Side-chain changes in a nanobody against hydrogenase 2 maturation protease

An arginine, set among the leucines of a helical surface, marked the site studied on hydrogenase 2 maturation protease from Corynebacterium. The binder was a 122-residue nanobody, numbered sequentially rather than by an antibody scheme. All structures and binding effects were model predictions, and experiments might show otherwise.

Target: MQVTVLGIGNQIMSDDGVGLSILDALAQRPRAGVQFIHGGTAGMENLPAIEDAKDLLVLDALAGPGAPGQVHTIEGDQIPRLLQQQLSPHQVGLLDLLSAARLLGKEPERVAVVGIVAHSTELHIGLSKCVEESLGEACLQAEAVLQRWGV

Starting nanobody: EVQLQASGGGLVQAGGSLRLSCAASGSIISSAIMAWYRQSPGKERELVAKSFLGITKYADSVKGRFTISNDAAKNTVDLQMNSLKPEDTAVYYCNADFGLYDFSSDDAYDVWGQGTQVTVSS

A model of the two together, with the target as the first chain:
């Protein structure tokens, strides 16, 4: 069992790709005991990665709360409550993945989400300016989560 | 408030079939891990089958003989039981586990239905 960092999103849908951008930035500095997974838009095909994780950090775009470009870290017991308020296709899918893992008795011990509130999710390659400007902060928050998990 | 109602139990001869149905009040079956459990006299309640969004898990003792399925139109979760054995005799209970979607509790939230008796005669 290991620490898994899973990036989710679609890079051809503007800010919907930001989770993958955060993942790529974090993966430039490899860490012992951390597996970086490019989850893309694979949906339920990401279930084995969830099942194999002791601790799971998900990187994704968020619908809210707050202004575009705002970074959030959501941990533990807050995941169902906060993600339901921030409904997007990926966050609904994450709850489904976690419920499927729970059904199989393989739910991770710790789950966190680091994400950036999207400005645009229209068909376009590239991040909006406010979201791109927040990548550094998102990486810092993701690194803080990993450090609290001992890696 | 969610309530579950199990039905479809009865007396059947070994080798026969029964179909159990669990009706939920409200449109919530897609948000919960739905399960069937059973309990024989003097034994602990045991898992029979679980279902969530097409993902299923079965107890080894029923695998290949029982099928769990969801019917979103009827808001029910069914258990098709084939090739029944006397050992399948039990009270069958349905369960809905809302743990990841329950915002009012720190603990896992689940709901149990009343049981339905299945008796398999030799």

That arginine, target Arg102, began in a salt bridge with binder Asp97 of CDR3, while binder Ile33 of CDR1 packed against it and target Leu103. Binder Lys50 of CDR2 also rested on Leu103. All changes below were in the binder.

Trial 1. L53K replaced a CDR2 leucine lying against target Asp96, while D102I and S104P altered CDR3 residues without steady contacts. Carrying these changes, the modelled complex appeared more stable than the starting one. Lys53 added a salt bridge to Asp96, a plausible source of the gain, although binder Leu100 left target Pro80. Ile102 and Pro104 made no steady contact. This became the running best.

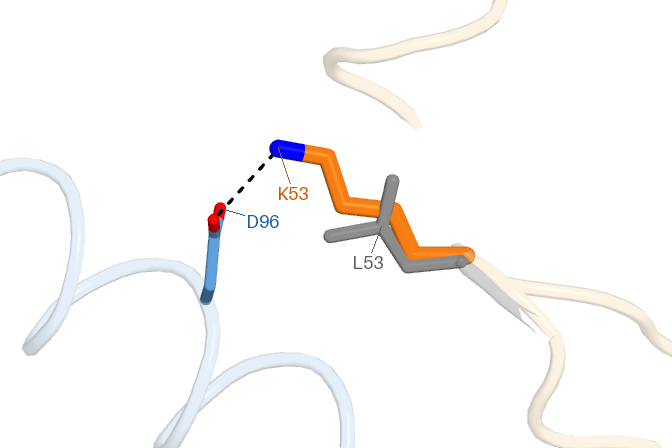
L53K beside target Asp96, with the old side chain gray, the new one orange and the target blue. In every panel, a dashed line is a polar contact in that particular model; a bond that most other predictions lack is treated as absent in the text.

Trial 2. Y101R replaced a CDR3 tyrosine that packed on target Leu95 and hydrogen-bonded to Asp96. Alongside came S51G, at a serine grazing target Leu103, and S105L, at one with no steady partner. The set seemed to leave predicted affinity about intact and was not kept. Arg101 formed a salt bridge with Asp96, perhaps offsetting the lost tyrosine contacts, while Leu105 only brushed target Asp77.

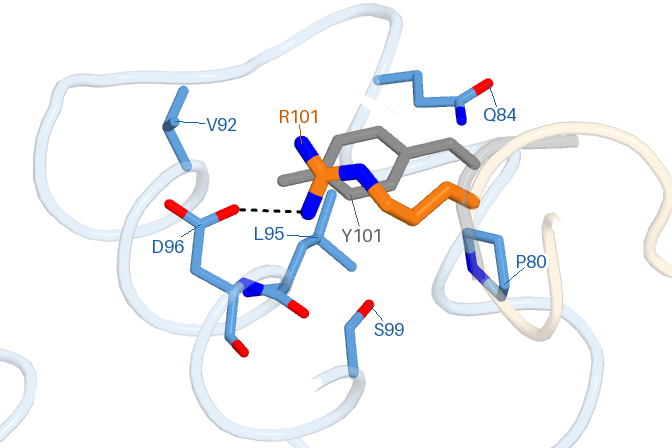
Y101R with target Pro80, Gln84, Val92, Leu95, Asp96 and Ser99.

Trial 3. Next came F52Y, at a CDR2 ring resting on target Asp96, Ser99 and Ala100, with S105E and Y109Q at positions lacking steady contacts. Together they hurt predicted binding and were dropped. No reliable pose emerged, so contacts could not explain the loss.

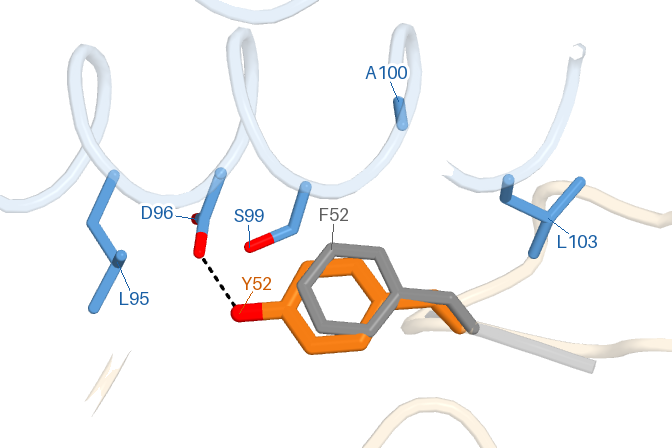
F52Y with target Leu95, Asp96, Ser99, Ala100 and Leu103.

Trial 4. Y101K replaced the tyrosine on target Leu95 and Asp96, and D106P a CDR3 aspartate with no steady partner. Judged against the running best, the pair conferred improved predicted binding. Lys101 lay along target Glu107 and Glu109, making a backbone hydrogen bond to the first and a salt bridge to the second. Binder Gly99 gained a backbone hydrogen bond to target Arg102, and binder Ile102 settled on target Ile79 and Val111. CDR3 had apparently found a better seat, though Pro106 made no steady contact itself. Both changes were kept.

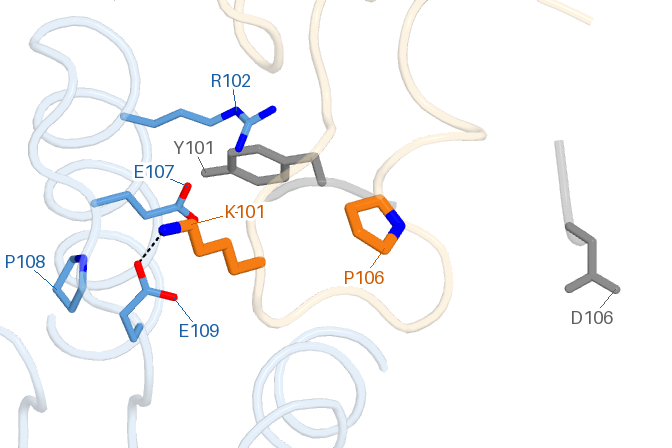
Y101K and D106P with target Arg102, Glu107, Pro108 and Glu109, the old binder laid onto the new pose.

Trial 5. I33L, L100K and F103W altered residues that touched, respectively, target Arg102 and Leu103; Leu98, Ser99 and Arg102; and Pro80. In this variant, the predicted bond with the target was far weaker, and it was discarded. No pose was trustworthy, but a lysine might sit poorly between a leucine and a like-charged arginine.

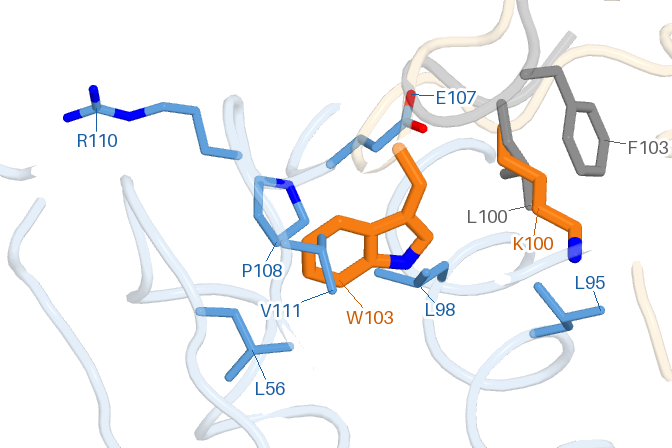
F103W and L100K laid onto the earlier pose, with target Leu56, Leu95, Leu98, Glu107, Pro108, Arg110 and Val111.

Trial 6. G99A altered the glycine hydrogen-bonded to target Arg102, and L100F the leucine on target Leu98, Ser99 and Arg102. Here the pair lowered predicted binding and was not kept. Phe100 held the same partners, but Ala99 packed on Arg102 without the hydrogen bond. Binder Lys101 traded its Glu107 bond and Glu109 salt bridge for a bridge to target Asp96, suggesting that added bulk had displaced the loop.

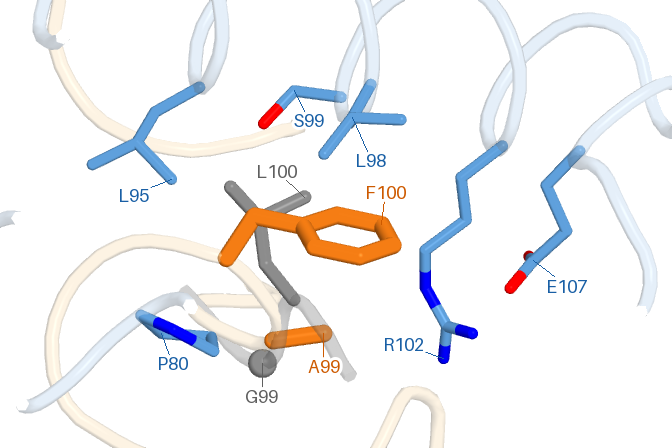
L100F and G99A with target Pro80, Leu95, Leu98, Ser99, Arg102 and Glu107, the old binder laid onto the new pose.

Trial 7. F103M replaced the ring on target Pro80, while F98Q and S105N altered CDR3 residues without steady contacts. Carrying all three, the modelled complex appeared more stable than the running best. Met103 still packed on Pro80 and the others gained no steady partner, so the contacts left the gain unexplained. This became the running best.

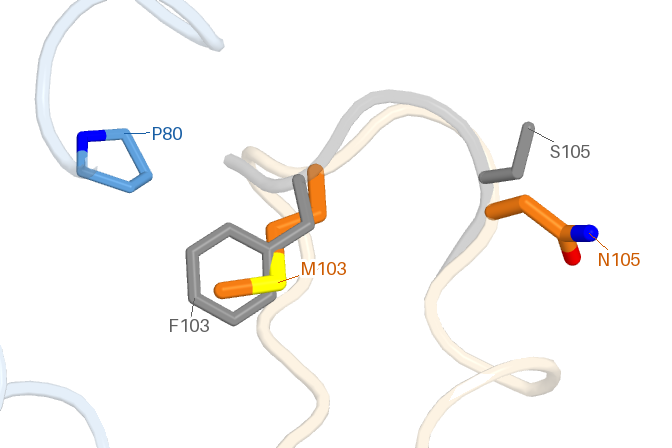
F103M and S105N with target Pro80.

Trial 8. I33L altered the isoleucine on target Arg102 and Leu103, and F52A removed the ring on target Asp96, Ser99 and Ala100. The pair seemed to diminish predicted affinity greatly and was dropped. Both new residues packed only on Leu103. Binder Ser31 reached target Leu95 and Ser99, but CDR3 lost packing on target Glu109 and Pro80. Alanine probably left too much helix uncovered.

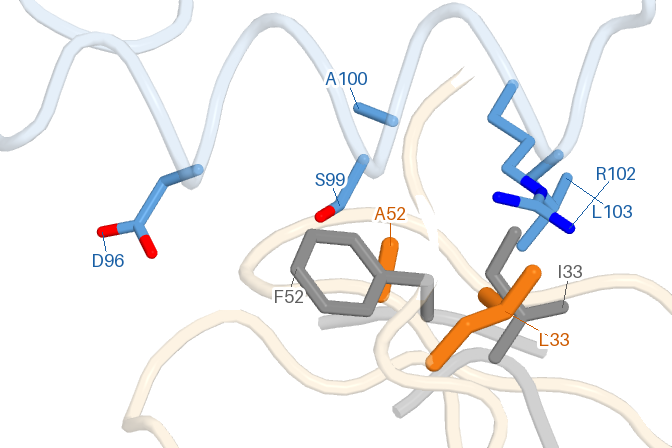
F52A and I33L with target Asp96, Ser99, Ala100, Arg102 and Leu103.

Trial 9. I33L was then paired with G99S, altering two residues that met target Arg102, one by packing and one through its backbone. They badly hurt predicted binding and were discarded. No dependable pose resulted, though either a reshaped side chain or the loss of glycine's flexibility could have spoiled the fit.

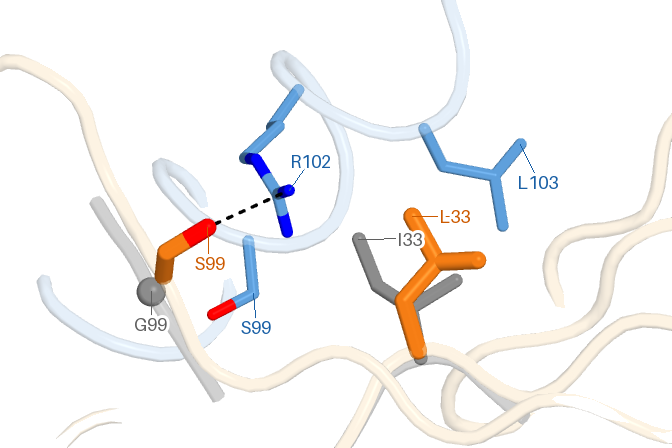
I33L and G99S with target Ser99, Arg102 and Leu103.

Trial 10. S31T altered a CDR1 serine skimming target Ser99, while G54E and A108E replaced residues without steady contacts. Judged against the running best, they conferred little change in predicted binding and were not kept. Binder Ile55 gained packing on target Leu103, but Thr31 stayed marginal and neither glutamate found a partner, which probably explained the tolerance.

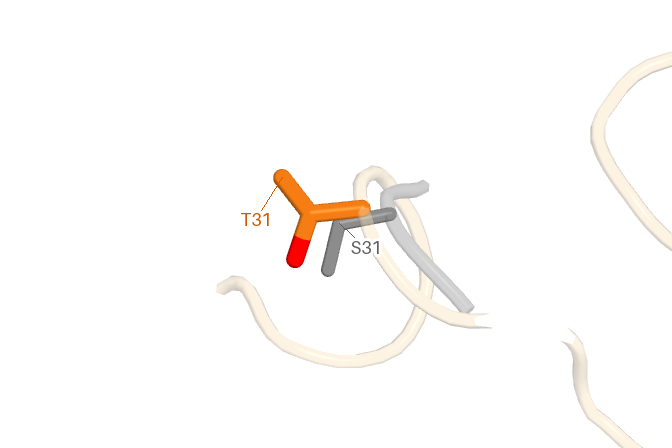
S31T, with no target residue close enough to draw.

Trial 11. K53L and K101M replaced the lysines bridging to target Asp96 and Glu109, and I55Y the CDR2 isoleucine on target Leu104. In this variant, the predicted bond was far weaker than in the running best, which stood. The pose was unresolved. Losing the charges that matched those acidic residues was a likely cause, though the tyrosine might have contributed.

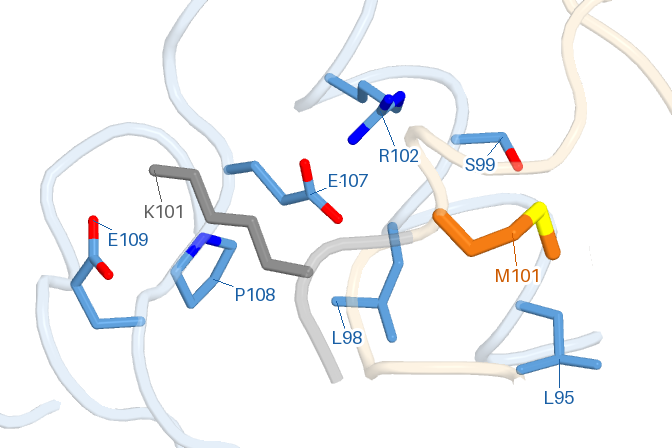
K101M laid onto the earlier pose, with target Leu95, Leu98, Ser99, Arg102, Glu107, Pro108 and Glu109.

Trial 12. F52I, I55T and G99L altered the ring on target Asp96, Ser99 and Ala100, the contact with target Leu104, and the glycine bonded to target Arg102. Here predicted binding fell steeply, and the set was dropped. Without a credible pose, reduced CDR2 packing could not be separated from possible crowding in CDR3.

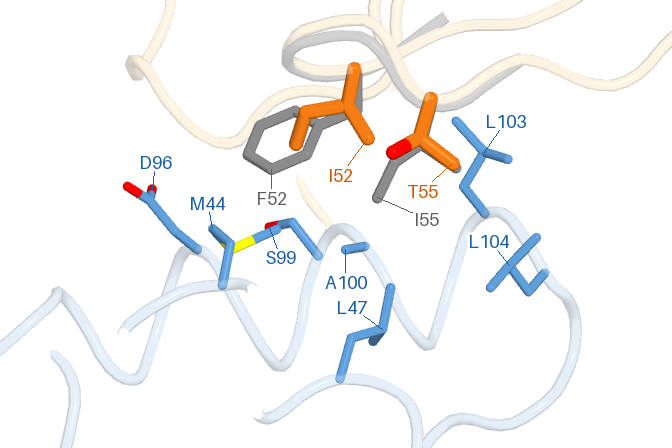
F52I and I55T laid onto the earlier pose, with target Met44, Leu47, Asp96, Ser99, Ala100, Leu103 and Leu104.

Trial 13. F52L replaced the same ring, K57Y a CDR2 lysine grazing target Leu103, and P104I a proline that by then packed on target Asp77. Carrying these, the modelled complex appeared far less stable and was discarded. Leu52 missed target Asp96, binder Ile55 slid from target Leu104 to Leu103, and binder Lys101 lost packing on target Glu109. Binder Ser31 gained contacts as in trial 8, suggesting that a smaller residue 52 let the nanobody shift.

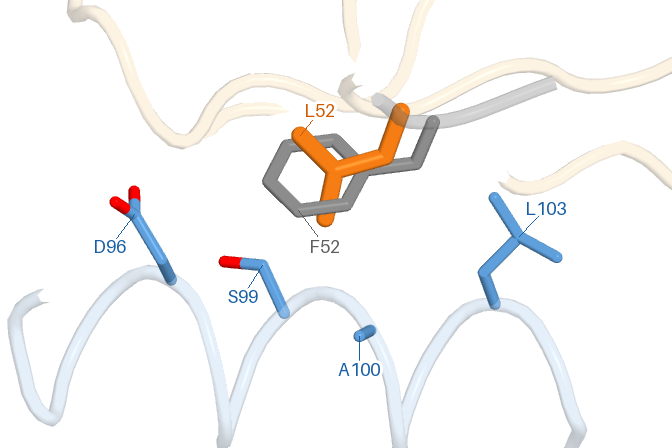
F52L with target Asp96, Ser99, Ala100 and Leu103.

Trial 14. I33L and D97E altered two partners of target Arg102. I102Y replaced an isoleucine by then nestled among target Gly76, Ile79, Pro80 and Val111, its backbone hydrogen-bonded to that of Asp77. The set seemed to diminish predicted affinity sharply and was dropped. Glu97 kept the salt bridge and Leu33 added target Ser99, but Tyr102 lost the backbone bond and lay on target Leu98, Glu107 and Val111. The ring was perhaps too large for the isoleucine's niche.

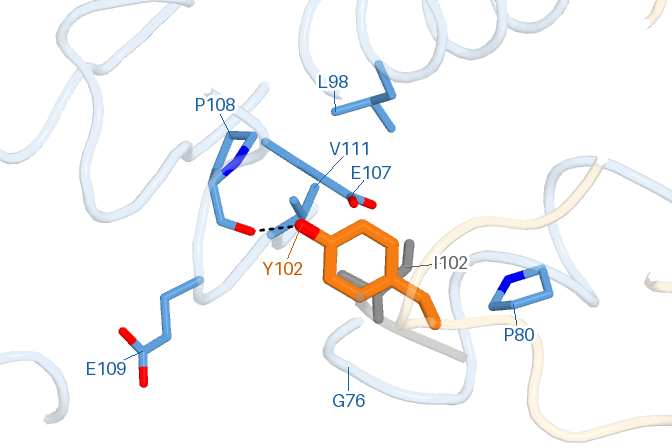
I102Y with target Gly76, Pro80, Leu98, Glu107, Pro108, Glu109 and Val111.

Trial 15. I29V and S31T both fell in CDR1, where Ile29 had no steady partner and Ser31 skimmed target Ser99. They left predicted binding about unchanged and were not kept. Neither new residue made steady contact, consistent with peripheral positions. Binder Ile102 gained target Leu98, while binder Ile55 lost target Leu104.

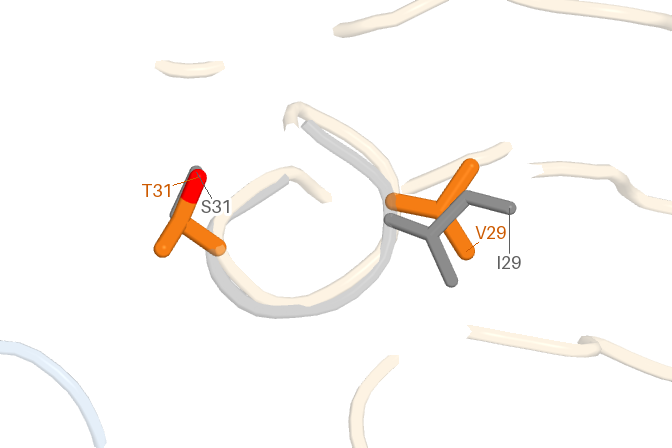
S31T and I29V, with no target residue close enough to draw.

Trial 16. I33L, F52Y and L100K altered hydrophobic residues that together covered the target helix from Asp96 to Leu103. Judged against the running best, they conferred greatly diminished predicted binding and were discarded. No convincing pose emerged. Each change had appeared in an earlier losing set, so none could be singled out.

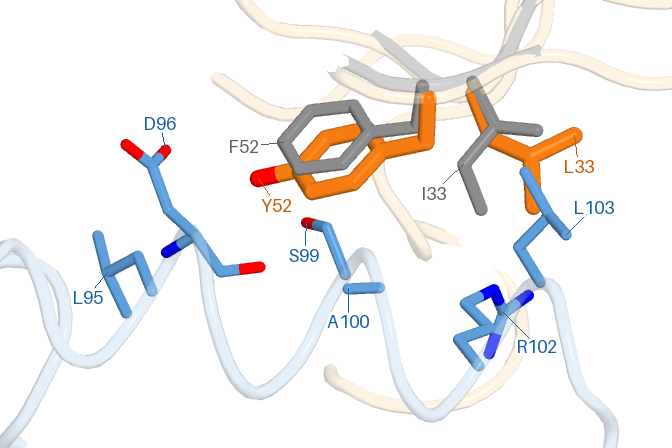
F52Y and I33L laid onto the earlier pose, with target Leu95, Asp96, Ser99, Ala100, Arg102 and Leu103.

Trial 17. F52M, I55M and M103W altered the residues on target Asp96, Ser99 and Ala100; on Leu104; and on Pro80, respectively. In this variant, the predicted bond was weaker, and the running best stood. All three kept their partners and Met55 added target Leu47 and Ala100, but binder Ile102 lost Pro80. Flexible methionines may have fitted less snugly, or tryptophan may have nudged its neighbour.

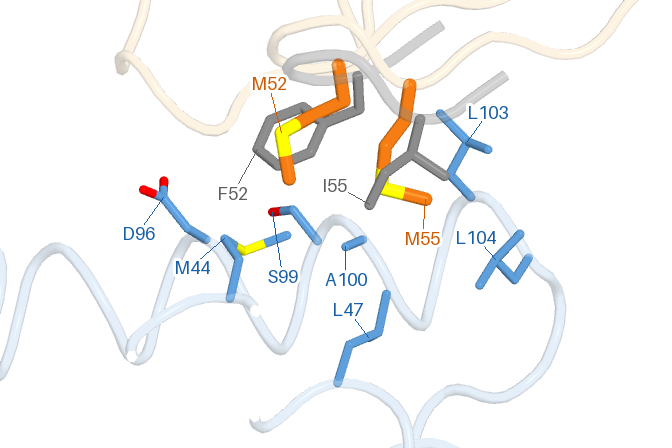
F52M and I55M with target Met44, Leu47, Asp96, Ser99, Ala100, Leu103 and Leu104.

Trial 18. F52Y added a hydroxyl to the ring on target Asp96, Ser99 and Ala100, and K57I replaced the lysine grazing target Leu103. Here the pair lowered predicted binding and was not kept. Tyr52 gained a hydrogen bond to Asp96, and Ile57 packed on target Leu103 and Leu104, which binder Ile55 no longer reached in the case of Leu104. The new bond may not have repaid the cost of taking the hydroxyl out of water.

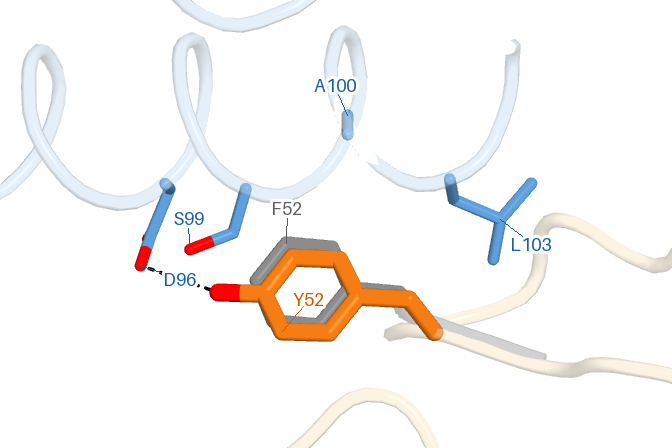
F52Y with target Asp96, Ser99, Ala100 and Leu103.

The best design came from trial 7 and carried L53K, F98Q, Y101K, D102I, F103M, S104P, S105N and D106P. It was predicted to bind far better than the start, with moderate confidence in its interface.

Final nanobody: EVQLQASGGGLVQAGGSLRLSCAASGSIISSAIMAWYRQSPGKERELVAKSFKGITKYADSVKGRFTISNDAAKNTVDLQMNSLKPEDTAVYYCNADQGLKIMPNPDAYDVWGQGTQVTVSS

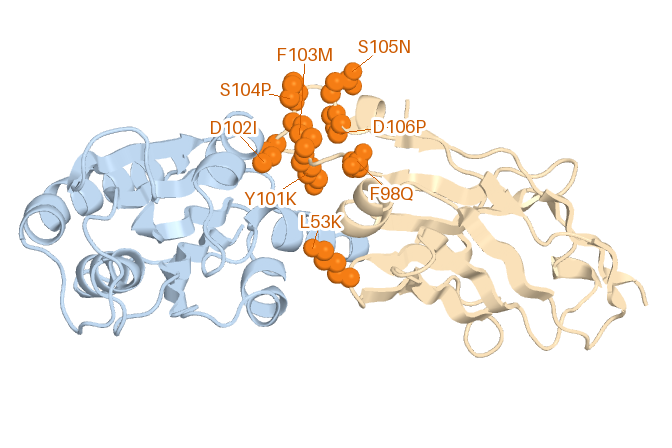
The final complex, with the target pale blue, the binder pale orange and the side chains differing from the start as orange spheres.

The predictions favored hydrophobic cover of the target's helix: binder Ile33 on Arg102 and Leu103, Phe52 on Asp96, Ser99 and Ala100, Ile55 on Leu104, and Leu100 on Leu98 and Arg102. They favored complementary charges around it, with binder Lys53 at target Asp96, Lys101 at Glu109 and Asp97 at Arg102. In CDR3 they favored glycine at 99, bonding to target Arg102, and a compact aliphatic residue at 102 beside target Ile79, Pro80 and Val111, with Met103 and Pro104 resting on target Pro80 and Asp77.

They disfavored leucine at binder position 33, every replacement tried for Phe52 or Gly99, lysine or phenylalanine at 100, tyrosine at 102, tryptophan at 103, and removing both salt-bridging lysines. No change was tested alone, so these warnings applied to combinations. Binder positions 29, 31, 54 and 108 tolerated the changes tried, without predicted gain.